Designing a nanobody against a Pirellulaceae protein

The target is a putative transmembrane region and signal peptide protein from Pirellulaceae.

Target sequence: MSRYSMFAVLPCLVFASIVPAQGDEHTQPLLKRLAGVWDVEEGVNQGEEIPEDELEGTIMKIEKNMIITYDREKREVYRALFTVDETKKPVQIDMTTEMKGMPPMKSLGIIQMEEGDEFELCYALPGADRPKEFQSPKGSKVMLFEAERED

Starting nanobody: EVQLVESGGGLVQPGRSLTLSCAASGFTFSLYPMGWYRQAPGKQRELVAAIISDYGSYADSVKGRFTISRDNAKNSIYLQMNSLRPEDTALYYCAKYSSPFSINFYPENVDYWGQGTQVTVSS

Predicted complex (target, then binder):
């Protein structure tokens, strides 16, 4: 047996894992699909639509497990660490603010990706229960936002 | 025109209580976080309490003694100050934040300030 035969018999079967989810955007973890810069397109505050001129220029930057929201003047207005639980339907999201000089605030929410690089985010104001539906009724203590990936 | 008008300040003895009020106008009140700040002579303005909807958050120095609240029907926020101390002596300001979103209560994100109401705690 020549030495060349031994090089060809490396046990590649150990590395031939079944990775059917790799390369399909719909099977990637939600955390990865959320990464990027998003324009806030619509918002409802407990049954009250946020006027378009208040939303204009508002963006969310999502990187790893961090959400940072900027206003039209590029001021940071919100910063939170978040986690997602994709085993739940709808997917659950927990956001915890990072604020200097104040206790962190925790907001419990739900999130879903929409067609065409959009997502809906529905979360309770601090101290309120997690919403079960993507709605922001009057008196609910729930916020609802739609965001679209920035081109 | 946005206006914030504070009231309820005064001179009180240590251990007593005061309630501050801030009447707001010129914007959709229910959409915005609001706050109370204070500035003692020779010191920087500091956050005392802030409110998102009906959820209040507090600086450590006032937690358990002060309560922020809001009444959307009256376009007003309040600061209930209990167990007042000489260290609470300051000019107290009402603040409107610039964004309806969840807010990181930084003073640079305050759009409008009231003119302030004086609280003096002295024996």
């Amino acid at each position: 047996m020549s030495r060349y035969s031994m090089f060809a018999v490396l046990p590649c079967l150990v590395f031939a894992s079944i990775v059917p989810a790799q390369g399909d955007e719909h099977t990637q973890p939600l955390l990865k699909r959320l990464a990027g810069v998003w324009d806030v397109e619509e918002g409802v505050n407990q049954g009250e639509e946020i006027p378009e001129d208040e939303l204009e220029g508002t963006i969310m930057k999502i990187e790893k497990n961090m959400i940072i929201t900027y206003d039209r003047e590029k001021r940071e207005v919100y910063r939170a660490l978040f986690t997602v639980d994709e085993t739940k339907k709808p997917v659950q999201i927990d956001m915890t603010t990072e604020m200097k000089g104040m206790p962190p605030m925790k907001s419990l929410g739900i999130i879903q990706m929409e067609e065409g690089d959009e997502f809906e985010l529905c979360y309770a104001l601090p101290g309120a229960d997690r919403p079960k539906e993507f709605q922001s009724p009057k008196g609910s203590k729930v916020m609802l936002f739609e965001a679209e990936r920035e081109d | 025109e946005v206006q914030l008008v504070e009231s309820g300040g005064g001179l009180v003895q240590p251990g007593r209580s005061l309630t501050l009020s801030c009447a707001a106008s010129g914007f959709t009140f229910s959409l915005y976080p609001m706050g109370w700040y204070r500035q003692a002579p020779g010191k920087q303005r500091e956050l005392v309490a802030a409110i998102i909807s009906d959820y209040g958050s507090y600086a450590d120095s006032v937690k358990g003694r002060f309560t922020i609240s809001r009444d959307n029907a009256k376009n007003s926020i309040y600061l209930q100050m209990n167990s007042l101390r000489p260290e609470d002596t300051a000019l107290y300001y009402c603040a409107k934040y610039s964004s309806p979103f969840s807010i990181n209560f930084y003073p640079e994100n305050v759009d409008y300030w009231g003119q302030g109401t004086q609280v003096t705690v002295s024996s």

Every structure and outcome here is a computed prediction, not a laboratory measurement.

Problem: In the nanobody's CDR3 loop, S98 hydrogen-bonds to target R75. What does S98G do?

Solution: Predicted binding is about the same, so the starting design remains the template, the best design so far. Glycine only grazes target E54 and R75, suggesting that the serine's bond contributes little.

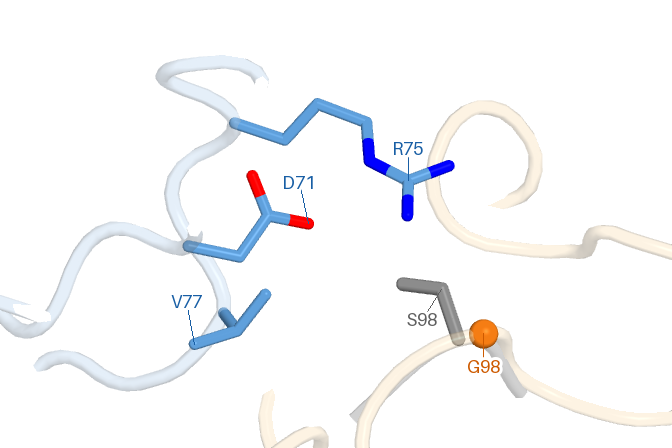
S98G beside target D71, R75 and V77, with the old side chain gray, the new one orange and target residues blue. In every panel, a dashed line is a polar contact in that particular model; the text follows the consensus of the predictions, so the two can differ.

Problem: Binder S30 hydrogen-bonds to target E48, Y55 rests on target M105 and P126, and S99 on target V77. Binder N104 bonds to target E76 and touches V77. How do S30G, Y55F, S99W and N104W fare together?

Solution: The predicted loss is large. Both tryptophans find new packing, but the hydrogen bonds to target E48 and E76 disappear. Added bulk may be a poor trade for polar contacts, though no single substitution can be blamed.

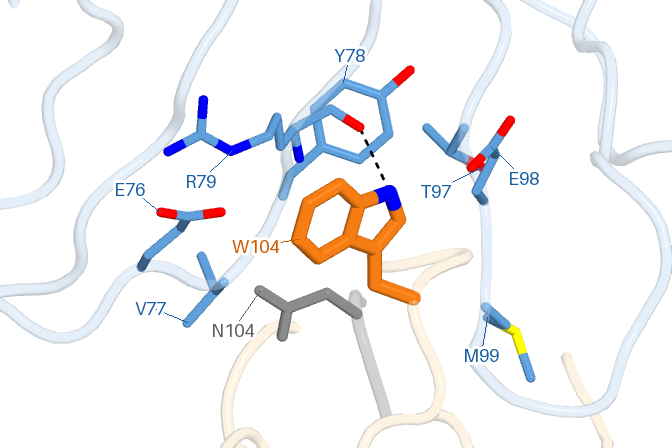
N104W among target E76, V77, Y78 and T97.

Problem: CDR3 residue I103 only brushes target V77, Y78, M99 and M105. Does I103L matter?

Solution: It is predicted to strengthen binding, and this mutant becomes the template. Leucine packs against target Y78 and forms a backbone-to-backbone hydrogen bond with target V77. Because leucine branches farther from the backbone than isoleucine, it may let the loop settle against this target strand.

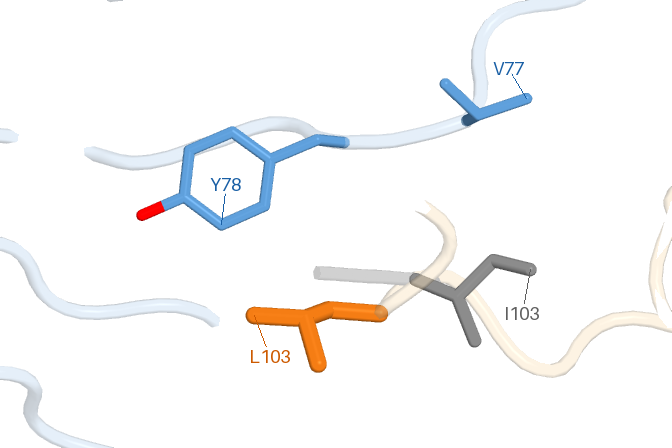
I103L beside target V77 and Y78.

Problem: F101 in CDR3 sits against target V40, L55, T58 and F145. What happens when F101Y adds a hydroxyl?

Solution: The substitution is expected to help, and it joins the template. Tyrosine contacts target I50, T58, T69, V77 and F145, and hydrogen-bonds to T58. A ring with a polar tip seems to suit this mix of hydrophobic residues and threonines, even though binder S30 and S53 lose their hydrogen bonds.

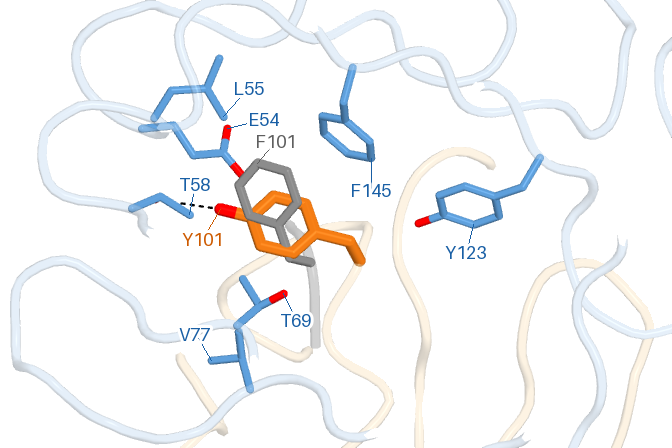
F101Y among target T58, T69, V77 and F145.

Problem: Binder S57 skims target M102, P103 and M105, while S99 has no stable partner. Binder F105 lies against target M99 and M105, and N109 bonds to the target's E76 backbone. What follows from S57D, S99F, F105Y and N109D?

Solution: This mutant is predicted to destabilize the complex severely. It cannot be placed reliably on the target, so there are no contacts to explain the loss.

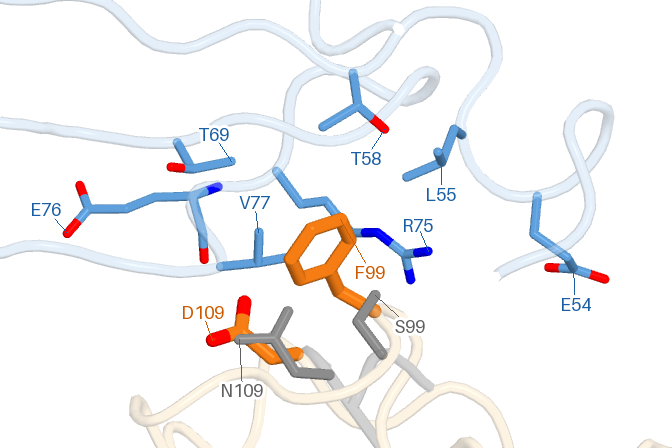
S99F and N109D with target E54, R75, E76 and V77.

Problem: In CDR1, S30 and Y32 lightly touch target Q46 and E54, respectively. Binder Y55 covers target M105, P126 and G127, and Y101 occupies the patch around target T58. What about S30D, Y32F, Y55R and Y101N?

Solution: The predicted effect is strongly negative. Binder R55 gains a bond to the target's P126 backbone, but N101 keeps only target F145. Losing the ring is a plausible cause, although this mutant does not isolate it.

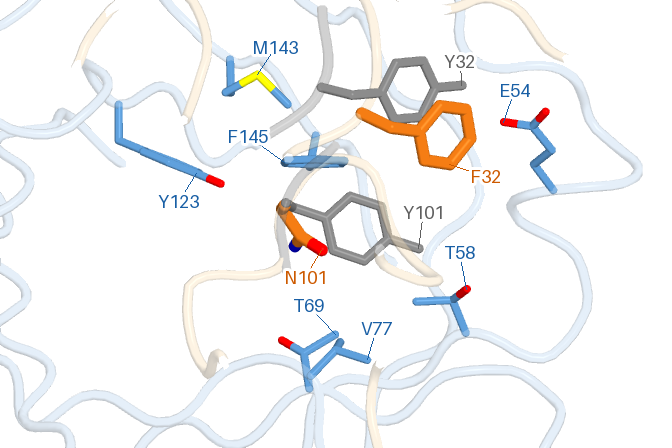
Y101N and Y32F with target E54, T58, V77 and F145.

Problem: Binder Y32 and S57 make only glancing contacts, Y101 bonds to target T58, and L103 packs against target Y78 and T97. How does the template respond to Y32D, S57M, Y101F and L103S?

Solution: The set is expected to hurt. Binder M57 gains packing against target M105 as binder F105 loses it. S103 keeps its backbone bond but loses target T97, and F101 cannot bond to target T58. Undoing the earlier tyrosine substitution probably contributes.

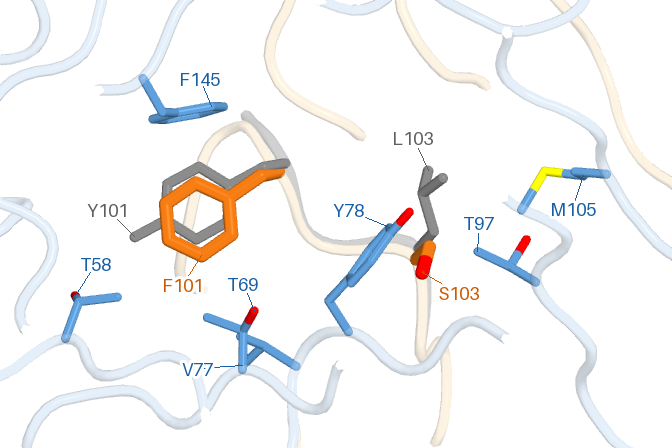
Y101F and L103S with target T58, V77, Y78 and T97.

Problem: Along CDR3, Y101 bonds to target T58, S102 grazes target V77, and L103 and N104 pair with that valine's backbone. What comes of Y101F, S102W, L103I and N104F?

Solution: They are predicted to weaken binding sharply. The new rings at binder 102 and 104 pack against target V77 and Y78, but the bonds to target T58 and V77 vanish, as does N104's hold on target E76. Extra packing apparently cannot replace them.

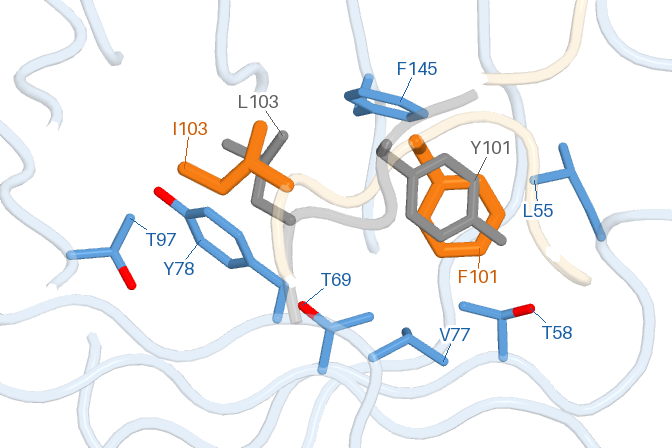
Y101F and L103I with target T58, V77, Y78 and F145.

Problem: Binder S99 and D111 lack stable partners, P100 brushes target N45, I50, E54 and M143, and Y106 leans on target M99. What is the effect of S99R, P100S, Y106K and D111G?

Solution: The result is a predicted gain, and all four enter the template. Binder R99 forms salt bridges with target D71 and E73, despite the target's positive R72 and R75 nearby. Binder S100 and Y101 now hydrogen-bond to target E54, while K106 and G111 make no lasting contact. Better pairing with this acidic surface is the likely reason, but the credit belongs to the group.

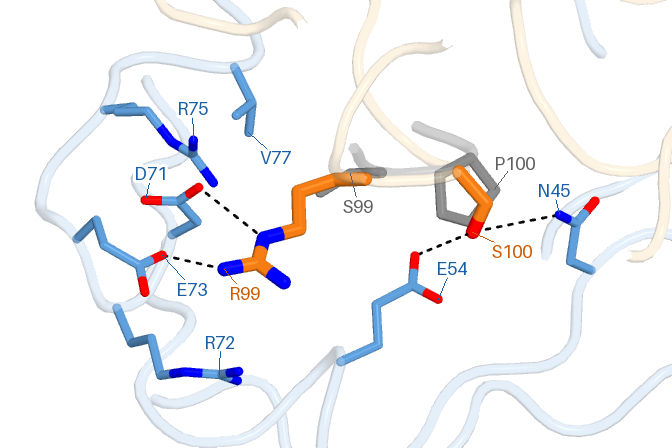
S99R and P100S with target E54, D71, R72, E73 and R75.

Problem: Binder Y55 covers target M105, P126 and G127, and F105 meets target M102 and M105. Binder N104 and N109 both bond to the target's E76 backbone. Where do Y55F, N104E, F105K and N109F lead?

Solution: They bring a large predicted loss. Binder F109 packs against target R75 and V77, but the asparagines' bonds are gone and K105 loses target M105. Placing glutamate near target E76, and lysine among methionines, may add to the cost.

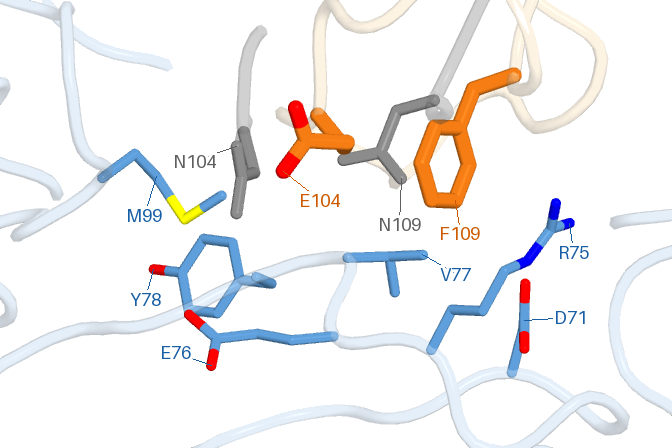
N104E and N109F with target R75, E76, V77 and M99.

Problem: S53 in CDR2 makes faint contact with target Q46, L125 and K141. What does S53G change?

Solution: The predicted effect is roughly neutral, and the template keeps serine. Glycine just reaches target L125, and the backbone of binder S30 gains a bond to target Q46. The serine side chain appears dispensable.

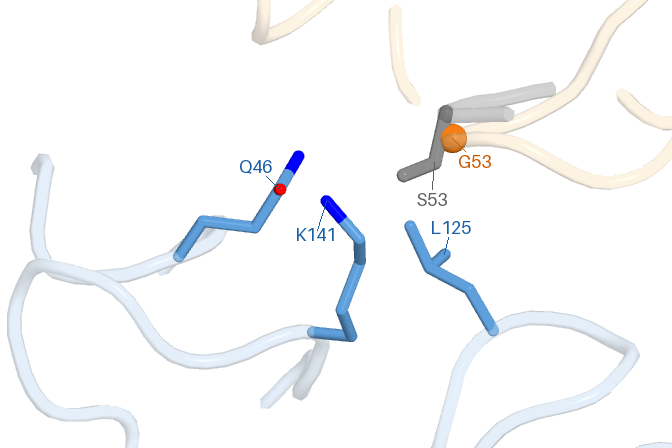
S53G near target Q46, L125 and K141.

Problem: Binder Y101 now packs against target E54, L55, T58, V77 and F145, bonding to T58 and the E54 backbone. How does Y101V compare?

Solution: Valine is expected to hurt badly. It retains only target F145, and neighboring binder S102 loses its hold on target V77. Although hydrophobic, valine is probably too short to span the patch, and it has no hydroxyl.

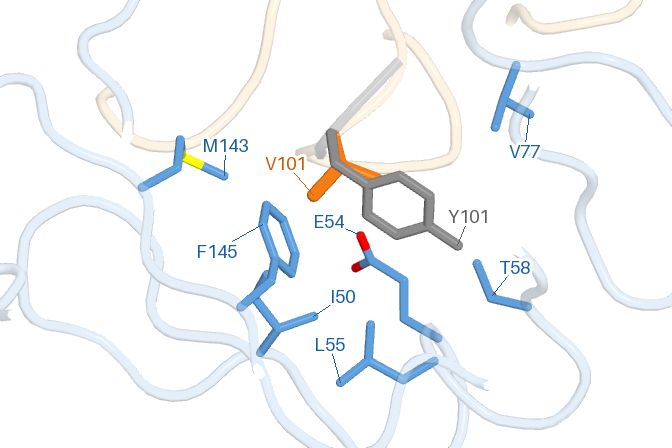
Y101V among target E54, L55, T58, V77 and F145.

Problem: Binder S53 skims target L125 and K141, and R99 pairs with target D71 and E73. Binder S102 and L103 bond to the target's V77 backbone. What do S53L, R99E, S102T and L103Y do?

Solution: Predicted binding hardly moves, and the template stays. Binder T102 and Y103 preserve the backbone bonds, L53 packs against target L125 and K141, and E99 forms a salt bridge with target R75, though it lies near negative D71. This mixed-charge target loop may accept either sign, or the other substitutions may offset a loss.

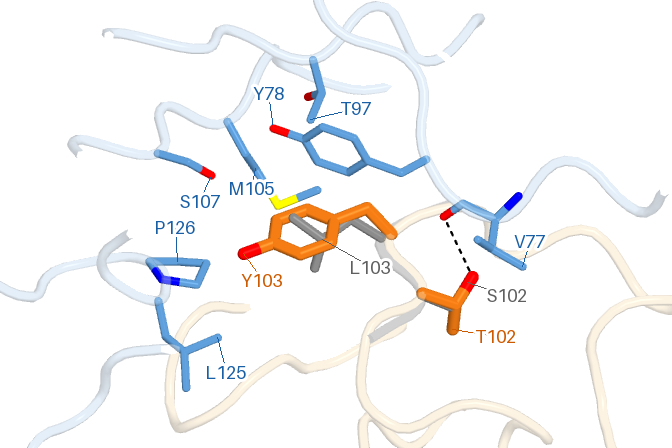
L103Y and S102T with target V77, Y78, T97, M105 and P126.

Problem: Binder D54 grazes target K141, S100 bonds to target E54, Y101 spans the patch around target T58, and N104 holds target E76 and V77. What happens with D54Q, S100K, Y101V and N104F?

Solution: The combination is predicted to destabilize the complex greatly. No trustworthy binding arrangement emerges, so its contacts cannot be read. Y101V is a likely contributor, given its effect alone.

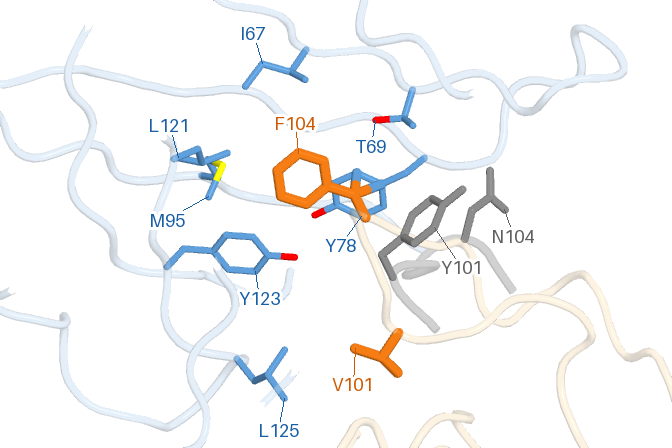
Y101V and N104F with target I67, T69, Y78 and Y123.

Problem: Binder Y101 offers both a ring and a hydroxyl to the surface around target L55, T58 and F145. What does Y101T do?

Solution: It is predicted to weaken binding. Threonine touches target F145 and hydrogen-bonds to target E54, but gives up L55, T58 and V77. That bond may explain why the loss is milder than with valine, yet a hydroxyl seems insufficient without the ring's reach.

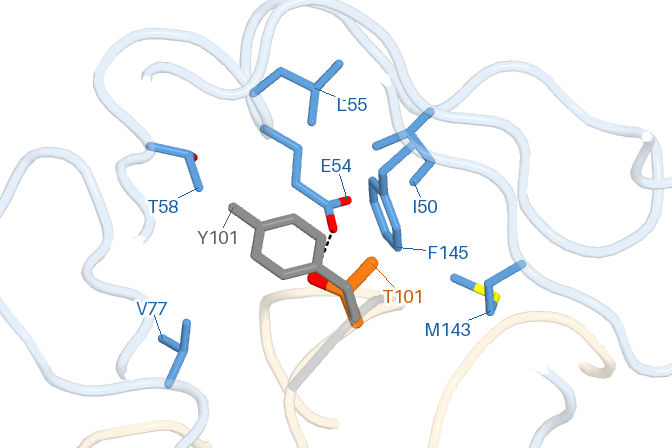
Y101T among target E54, L55, T58, V77 and F145.

The best design overall carries S99R, P100S, F101Y, I103L, Y106K and D111G, all in CDR3, for a large predicted gain over the start and a confidently modelled interface.

Final nanobody: EVQLVESGGGLVQPGRSLTLSCAASGFTFSLYPMGWYRQAPGKQRELVAAIISDYGSYADSVKGRFTISRDNAKNSIYLQMNSLRPEDTALYYCAKYSRSYSLNFKPENVGYWGQGTQVTVSS

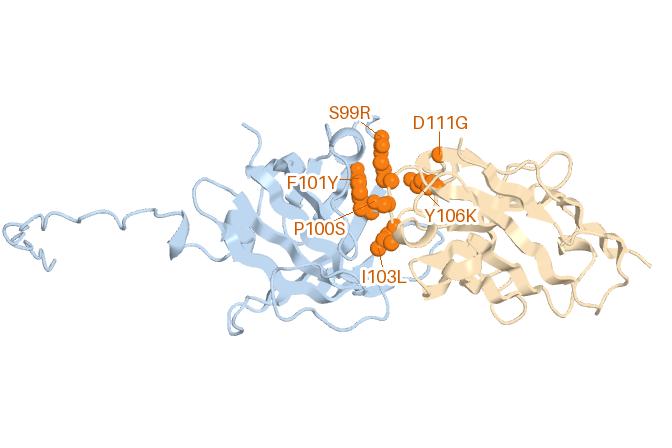
The final complex, with the target pale blue, the binder pale orange and side chains that differ from the start as orange spheres.

The predictions favor a binder whose CDR3 carries the interface. The clearest preference is tyrosine at 101, with its ring against target L55, V77 and F145 and a hydrogen bond to target T58. Binder positions 102 to 104 do best when they bond to the target's V77 backbone. At 103, leucine beats isoleucine, and tyrosine is tolerated in one combination.

Evidence from grouped substitutions is less certain. It favors a charged residue at binder 99, serine at 100 facing target E54, asparagines at 104 and 109 for the target's E76 backbone, and Y55 and F105 against the target's methionine-rich surface. Binder positions 53 and 98 each tolerate glycine. The predictions argue against shrinking position 101, and against trading the hydrogen bonds along target E76 and V77 for bulky aromatic packing.